User: How does this starting nanobody sit on its target, a bacterial phosphopantetheine-binding protein?

Target: MQQNKELVRAFFGRFFETGNLTDDLDIFKAGFVNSLFAMQLIGWIEKNFSTTVSDEDLNLANFNSVNAIANFIERKGV

Starting design: QVQLVESGGGLVQSGDSLRLSCTASGRDFSIYFMGWYRQAPGKRRELVADINSDDNIYYADSVKGRFTISRDNTKDTVYLQMNSLKPEDTAVYYCNAIDYDNFKPYWGKGTQVTVSS

Folding the sequences together gives this model.
């Protein structure tokens, strides 16, 4: 869990500054990210964690914060 | 399914303006992002501008101050006002939308913008 959060924060850092980012902050609603980020995020998760994001998993709420993404990765058993 | 239809492209001179529009239609979708990408010959498709349903806007550095994105919430329509056009803005411009519920991109067929010197 904590290592996964660190990996997620590192990925976010390629797109915006994360120094004041809380784990629960909704990065889409806050305006930190754009549509390119949204498309690249899913591919990064699948590659970095060797998992598949199904059509049923594709909901913005699963991916809108450090906690949301880390919890998703945990559910997939990686 | 979402269908995106662009209009407004054309051939103009350097310094001219153009306004692109893109309308989304279909059933069972809730668009979160709408925006514009462009692809010049021999280059990768690049994000130009987008707007989300919380009214957050992004512009590529190369178009800031010259291009303005806006939307009409009553028609699922996004506009790109392109002012002070330069030859390097020449590209096919693609409308893009990302649905809140399926997090997948939808693409229009593209509209050609050509800016001659």
């Amino acid at each position: 869990m904590q290592q996964n959060k660190e990996l997620v924060r590192a990925f976010f850092g390629r797109f915006f500054e994360t120094g004041n980012l809380t784990d629960d902050l909704d990065i889409f609603k806050a305006g930190f990210v754009n549509s390119l980020f949204a498309m690249q995020l899913i591919g990064w998760i699948e590659k970095n964690f060797s998992t598949t994001v199904s059509d049923e998993d594709l909901n913005l709420a699963n991916f809108n914060s450090v906690n949301a993404i880390a919890n998703f990765i945990e559910r997939k058993g990686v | 399914q979402v269908q995106l239809v662009e209009s407004g492209g054309g051939l103009v001179q350097s310094g001219d303006s153009l306004r692109l529009s893109c309308t989304a239609s279909g059933r069972d979708f809730s668009i979160y992002f709408m925006g514009w990408y462009r692809q010049a010959p021999g280059k990768r498709r690049e994000l130009v501008a987008d707007i989300n349903s919380d009214d957050n806007i992004y512009y590529a550095d190369s178009v800031k101050g010259r291009f303005t994105i806006s939307r009409d919430n009553t028609k699922d329509t996004v506009y790109l006002q392109m002012n002070s056009l330069k030859p390097e803005d020449t590209a096919v411009y693609y409308c893009n939308a990302i649905d809140y519920d399926n997090f997948k991109p939808y693409w229009g067929k593209g509209t050609q913008v050509t800016v001659s010197s």

Reply: All structures and outcomes here are computed predictions; none is measured in an experiment. Numbering runs sequentially along each chain, not by an antibody scheme.

The binder's D50 and framework Y37 hydrogen-bond to target S35, while CDR1 residues Y32 and F33 lie against target F28. In CDR2, N52 and N56 bond to the backbone of that phenylalanine, and D54 forms a salt bridge with target K29. In CDR3, Y100 pairs backbones with target L60, and F103 sits among target F28, A38, I42, L58 and L60. Binder P105 and W107 cover target M39.

User: What happens with Y32->D, D50->N and Y100->N together?

Reply: This variant is expected to be a much weaker binder, and the start remains the working design. The model cannot place it reliably. The swaps remove two rings that rest on target L60 and neutralize the carboxylate bonded to target S35. Any of these losses could matter.

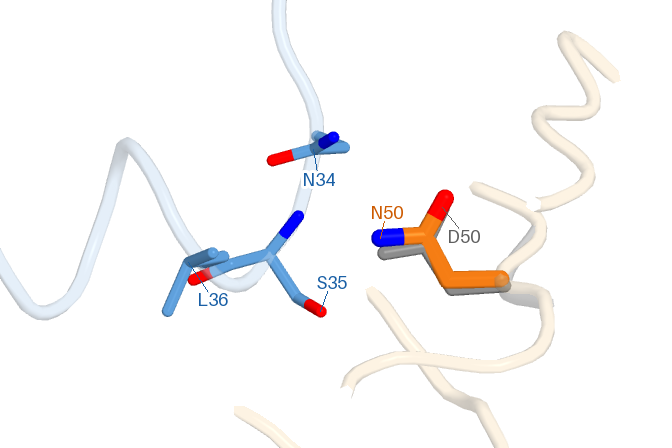
D50->N, overlaid on the earlier pose, with the old side chain gray, the new one orange and target N34, S35 and L36 blue. Each close-up shows one of several predicted models, with close polar atoms joined by dashes; the text goes by what most predictions agree on, which may be fewer bonds.

User: And F33->V, I98->T and Y100->I?

Reply: They come out far behind in the prediction and are dropped. Binder F33 and I98 normally flank target S35, and Y100 lies on target L60. No dependable pose emerges, so it is only an inference that the smaller, branched replacements cover this surface poorly.

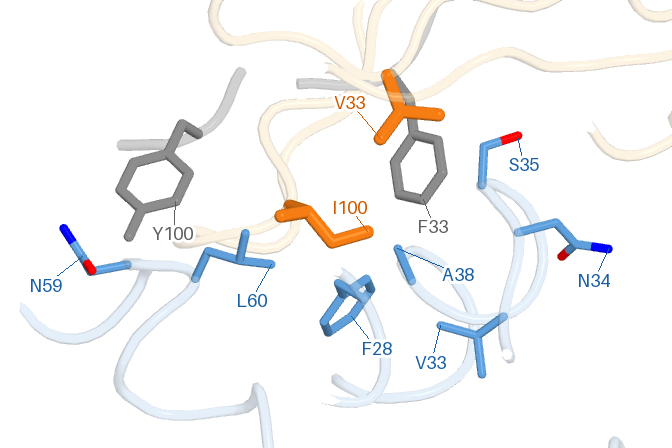
Y100->I and F33->V, overlaid on the earlier pose, near target F28, S35 and L60.

User: What about F103->M alone?

Reply: It is expected to enhance affinity, and it enters the working design. Methionine gives up target F28 and A38, keeps I42, L58 and L60, and reaches N59 and F63. Its backbone also bonds to that of target L58. A flexible, nonpolar chain may let CDR3 settle differently into this hydrophobic patch.

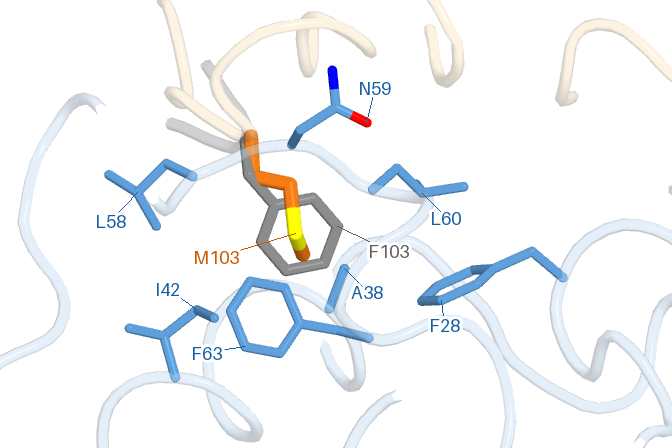
F103->M among target F28, I42, L58, L60 and F63.

User: How do F33->I, D54->W and N56->E fare?

Reply: The set is computed to be strongly unfavorable and is not kept. Binder I33 loses target F28, W54 touches target F28 and K29 but cannot form the salt bridge, and E56 lies by target A30 and G31 without the old backbone bonds. Glutamate lacks asparagine's hydrogen-bond donor. CDR3 also loses contacts with target L58, so no single cause stands out.

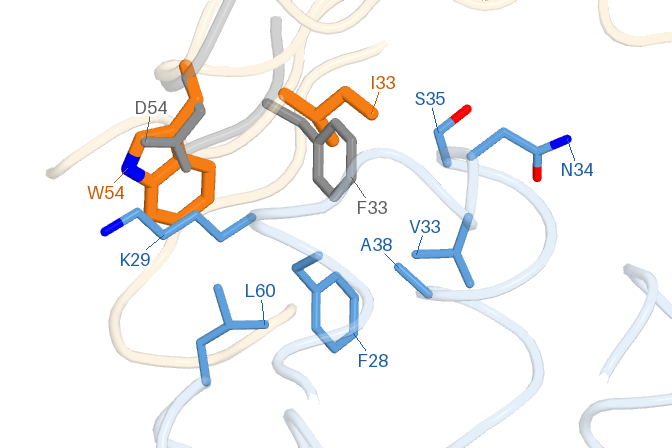
F33->I and D54->W near target F28, K29, N34 and S35.

User: What does N96->I do?

Reply: Predicted affinity is essentially unchanged, so N96 stays. The asparagine only grazes target S35, whereas isoleucine meets target M39. However, binder I98 loses its own contact with M39, and N102 loses its backbone bond to target L58. The gain and losses may cancel.

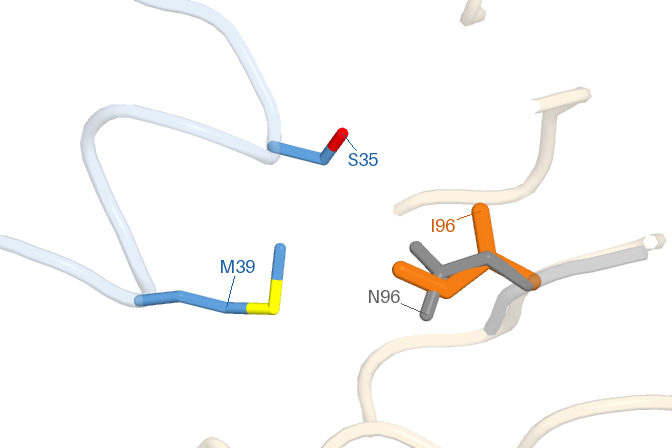
N96->I beside target S35 and M39.

User: Suppose the step is Y32->E, I98->S and P105->Y?

Reply: That design is far less likely to bind, by the model, and is set aside. Its position on the target is uncertain. The original residues supply nonpolar contact with target F28, L60 and M39, which a charge, a small polar group and a bulky ring may together disrupt.

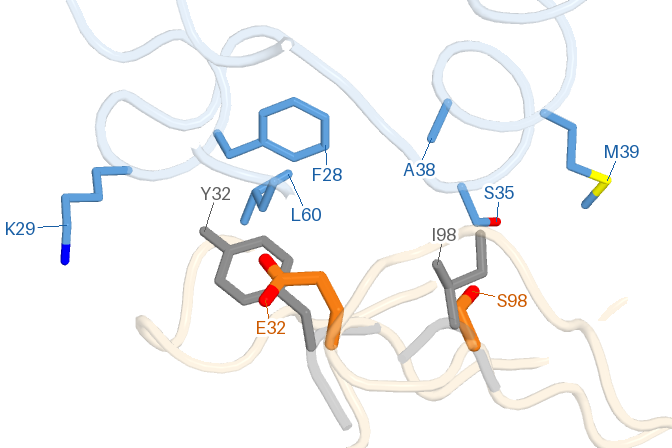
Y32->E and I98->S with target F28, S35, M39 and L60.

User: And Y32->L by itself?

Reply: It is expected to reduce affinity sharply, so tyrosine stays. Y32 touches target F28 and L60 and bonds to the F28 backbone, while leucine holds no lasting contact. Hydrogen bonds from binder N56 and Y100 disappear too, suggesting that the tyrosine helps seat the other loops.

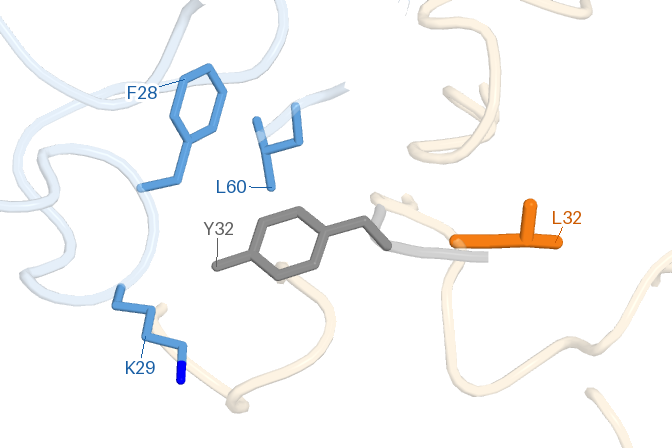
Y32->L near target F28, K29 and L60.

User: What about D99->F, N102->R and M103->F?

Reply: This combination comes out ahead in the prediction and becomes the working design. Binder F99, like the aspartate, has no persistent target contact, and R102 keeps the backbone bond to target L58. The restored F103 regains target F28 and A38 in place of I42, N59 and F63, retaining its own bond to L58. These contacts don't clearly explain the gain, and no one swap can take the credit.

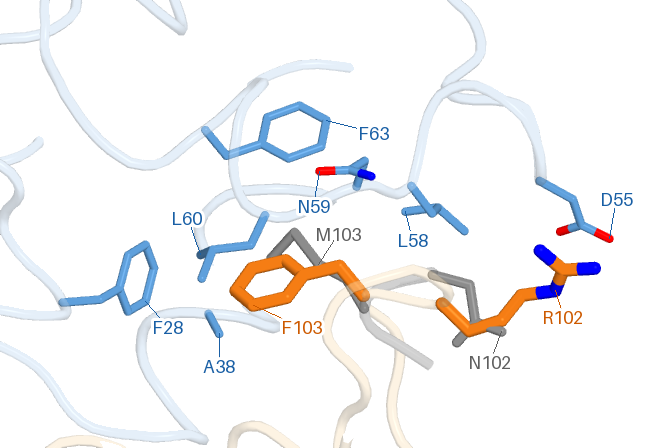
M103->F and N102->R with target F28, A38, D55, L58 and L60.

User: How does Y32->L behave in this background?

Reply: The variant is expected to be a weaker binder, and Y32 is retained. Leucine does reach target F28 and L60 here, and binder F103 broadens its contacts. Yet binder N56 loses its backbone bonds to target F28 and K29, and D54 leaves K29. In both backgrounds, tyrosine seems to support the placement of CDR2.

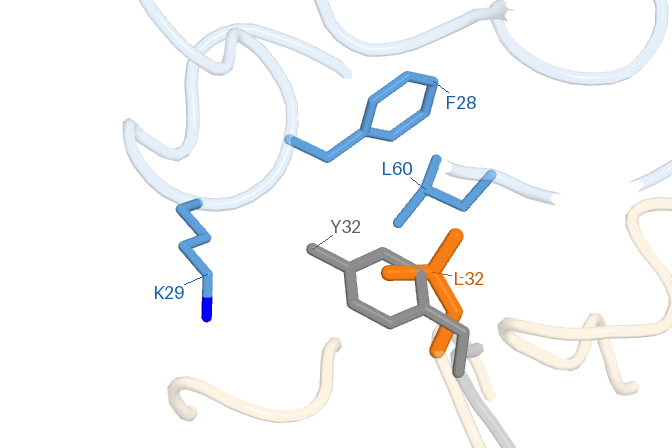
Y32->L beside target F28, K29 and L60.

User: What comes of D101->E?

Reply: The swap is computed to be favorable and is carried forward. Aspartate hydrogen-bonds to target N59, whereas glutamate only skims target D55, L58 and N59. Meanwhile, binder R102 gains contact with target D55. The benefit may be indirect, with the longer acid letting the neighboring arginine approach that negative charge.

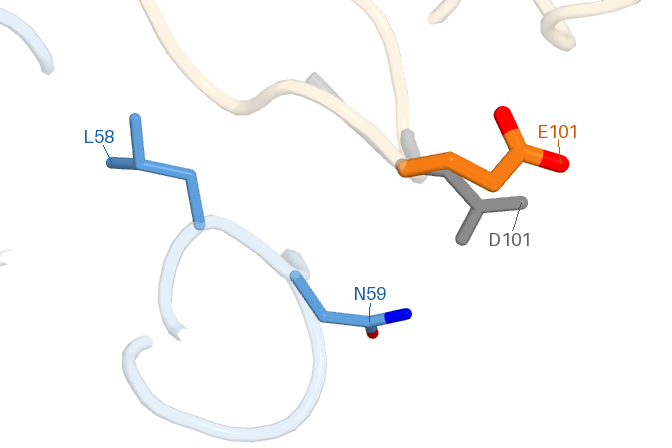
D101->E next to target L58 and N59.

User: And D50->S?

Reply: By the model, binding becomes much less likely, so D50 stays. The aspartate bonds to both the side chain and backbone of target S35, and the serine variant finds no convincing pose. A short, neutral hydroxyl probably cannot replace a carboxylate that accepts both bonds.

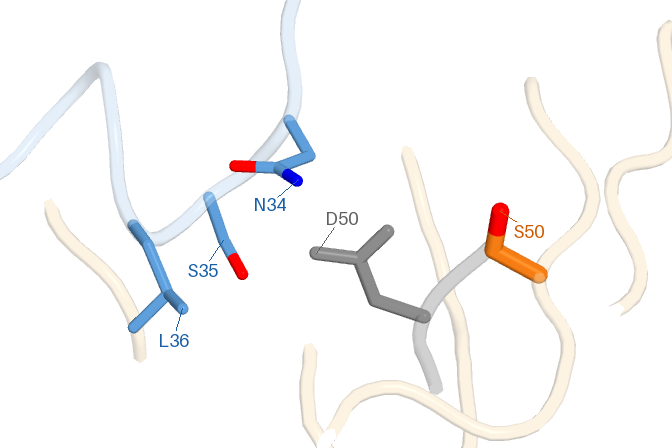
D50->S with target N34, S35 and L36.

User: What about D50->T?

Reply: It also falls far behind in the prediction and is discarded. Threonine adds a methyl group but still lacks the carboxylate facing target S35, and its placement is unreliable. Both single swaps point to D50 as an anchor, consistent with the earlier set containing asparagine there.

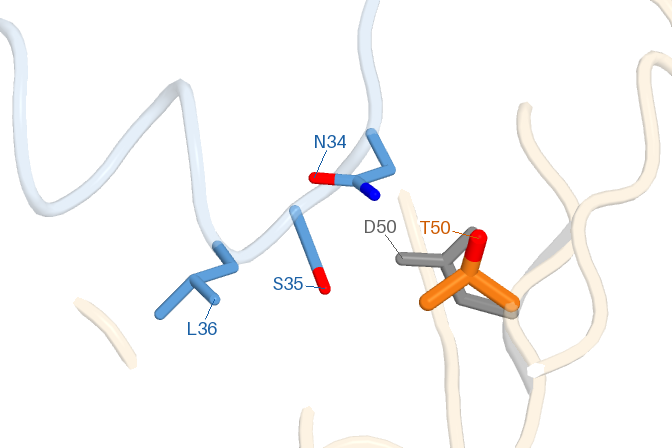
D50->T, overlaid on the earlier pose, by target N34, S35 and L36.

User: How do N56->G, Y58->N and R102->K turn out?

Reply: Together they are expected to reduce affinity greatly, and none is kept. Glycine loses the bonds to the backbone of target F28 and K29, although binder N58 still touches target N34. K102 bonds to the backbone of target D55 instead of L58. Binder N52 also loses its hydrogen bond, and K104 its salt bridge to target D55. Extra nonpolar contacts from binder I98 and F103 apparently don't compensate.

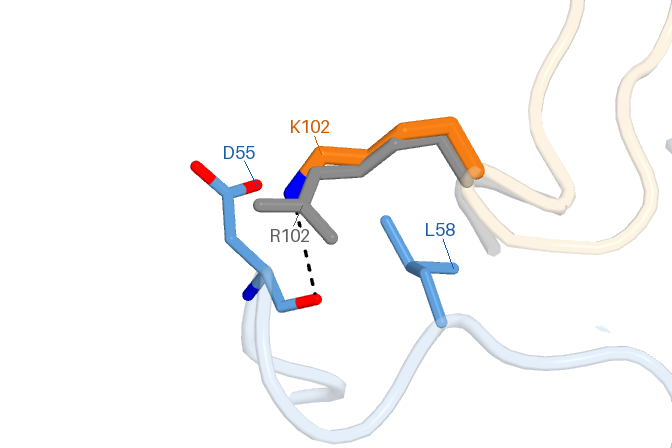
R102->K near target D55 and L58.

User: What does N52->S change?

Reply: It comes out about level in the prediction, and the working design keeps N52. Serine drops the hydrogen bond to the backbone of target F28 with nothing in its place. That bond seems dispensable, perhaps because binder N56 holds the same stretch of backbone.

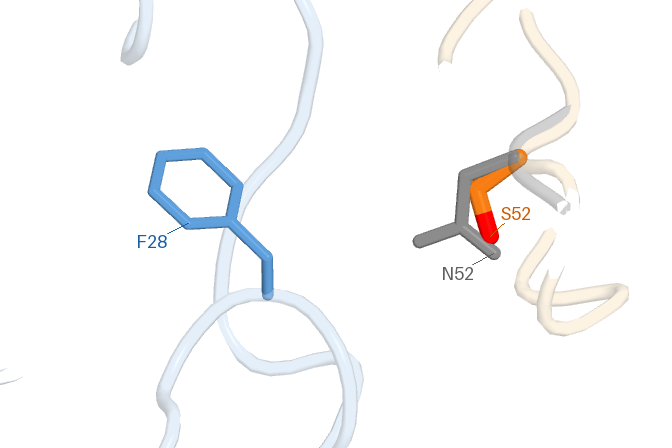
N52->S beside target F28.

User: And R102->T?

Reply: A much weaker binder is expected, so arginine remains. R102 lies against target D55 and pairs backbones with target L58, while threonine merely brushes L58. Binder F103 gains target I42 and F63 without rescuing the result. A long, positive side chain plausibly suits this acidic edge better than a short, branched one.

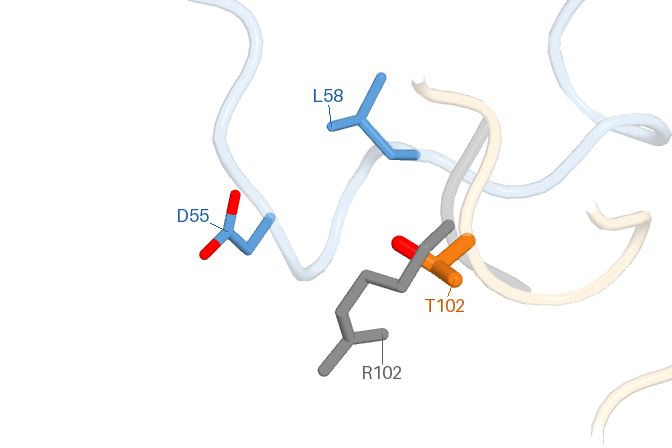
R102->T with target D55 and L58.

User: What happens with P105->V?

Reply: It is computed to be highly unfavorable, and proline stays. Valine still touches target M39, but binder R102 and K104 lose their hold on target D55, and F103 leaves target F28. Gains elsewhere, including the salt bridge from binder D54 to target K29, don't offset this. Proline's rigid ring may set the shape of CDR3.

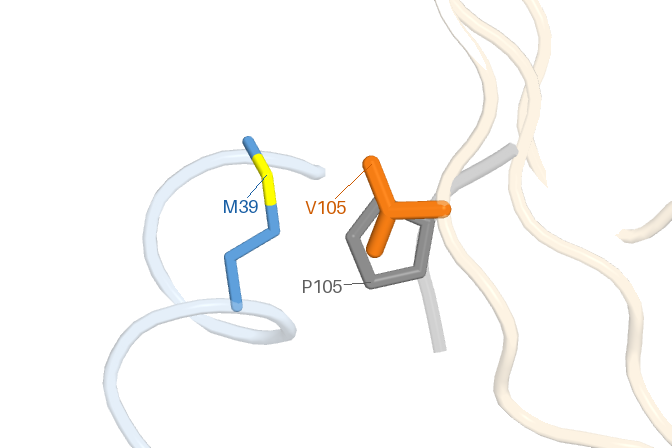
P105->V against target M39.

User: How about E101->I?

Reply: This step comes out far behind in the prediction, so E101 is kept. Both residues make only glancing contact around target L58 and N59, so the contacts explain little. A branched, hydrophobic residue may suit this part of the loop poorly.

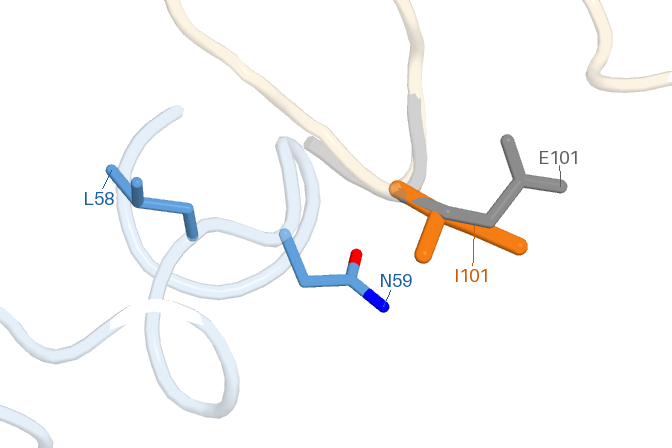
E101->I near target L58 and N59.

User: Which design is best overall, and what does this target want?

Reply: The best carries D99->F, D101->E and N102->R, and is expected to be a much stronger binder than the start, with a confidently modelled interface.

Final design: QVQLVESGGGLVQSGDSLRLSCTASGRDFSIYFMGWYRQAPGKRRELVADINSDDNIYYADSVKGRFTISRDNTKDTVYLQMNSLKPEDTAVYYCNAIFYERFKPYWGKGTQVTVSS

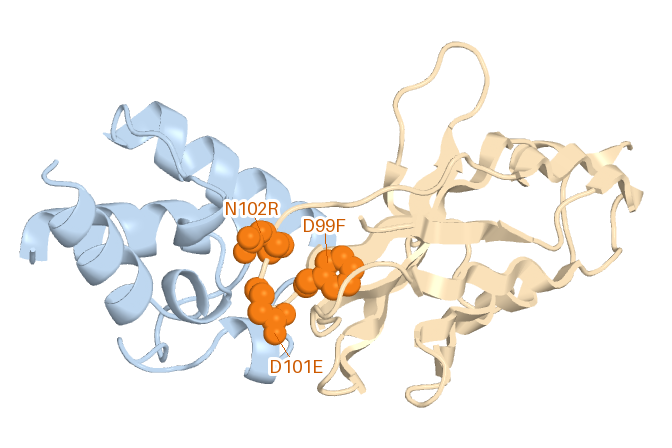
The final complex, with the target pale blue, the binder pale orange and the side chains changed from the start as orange spheres.

The predictions favor a polar anchor surrounded by nonpolar contact. Binder position 50 calls for aspartate to hold target S35, alongside binder Y37. Tyrosine is preferred at binder 32, against target F28 and L60. At binder 103, phenylalanine or methionine fits the hydrophobic patch around target L58 and L60. Binder F33, N56, I98 and Y100 look worth preserving, though they change only in groups.

In CDR3, the model favors glutamate at 101, arginine at 102 and proline at 105, an arrangement that brings R102 and K104 to target D55. It disfavors small hydroxyl residues at binder 50, leucine at 32 and beta-branched residues at 101, 102 or 105, even when they bring extra hydrophobic contact elsewhere.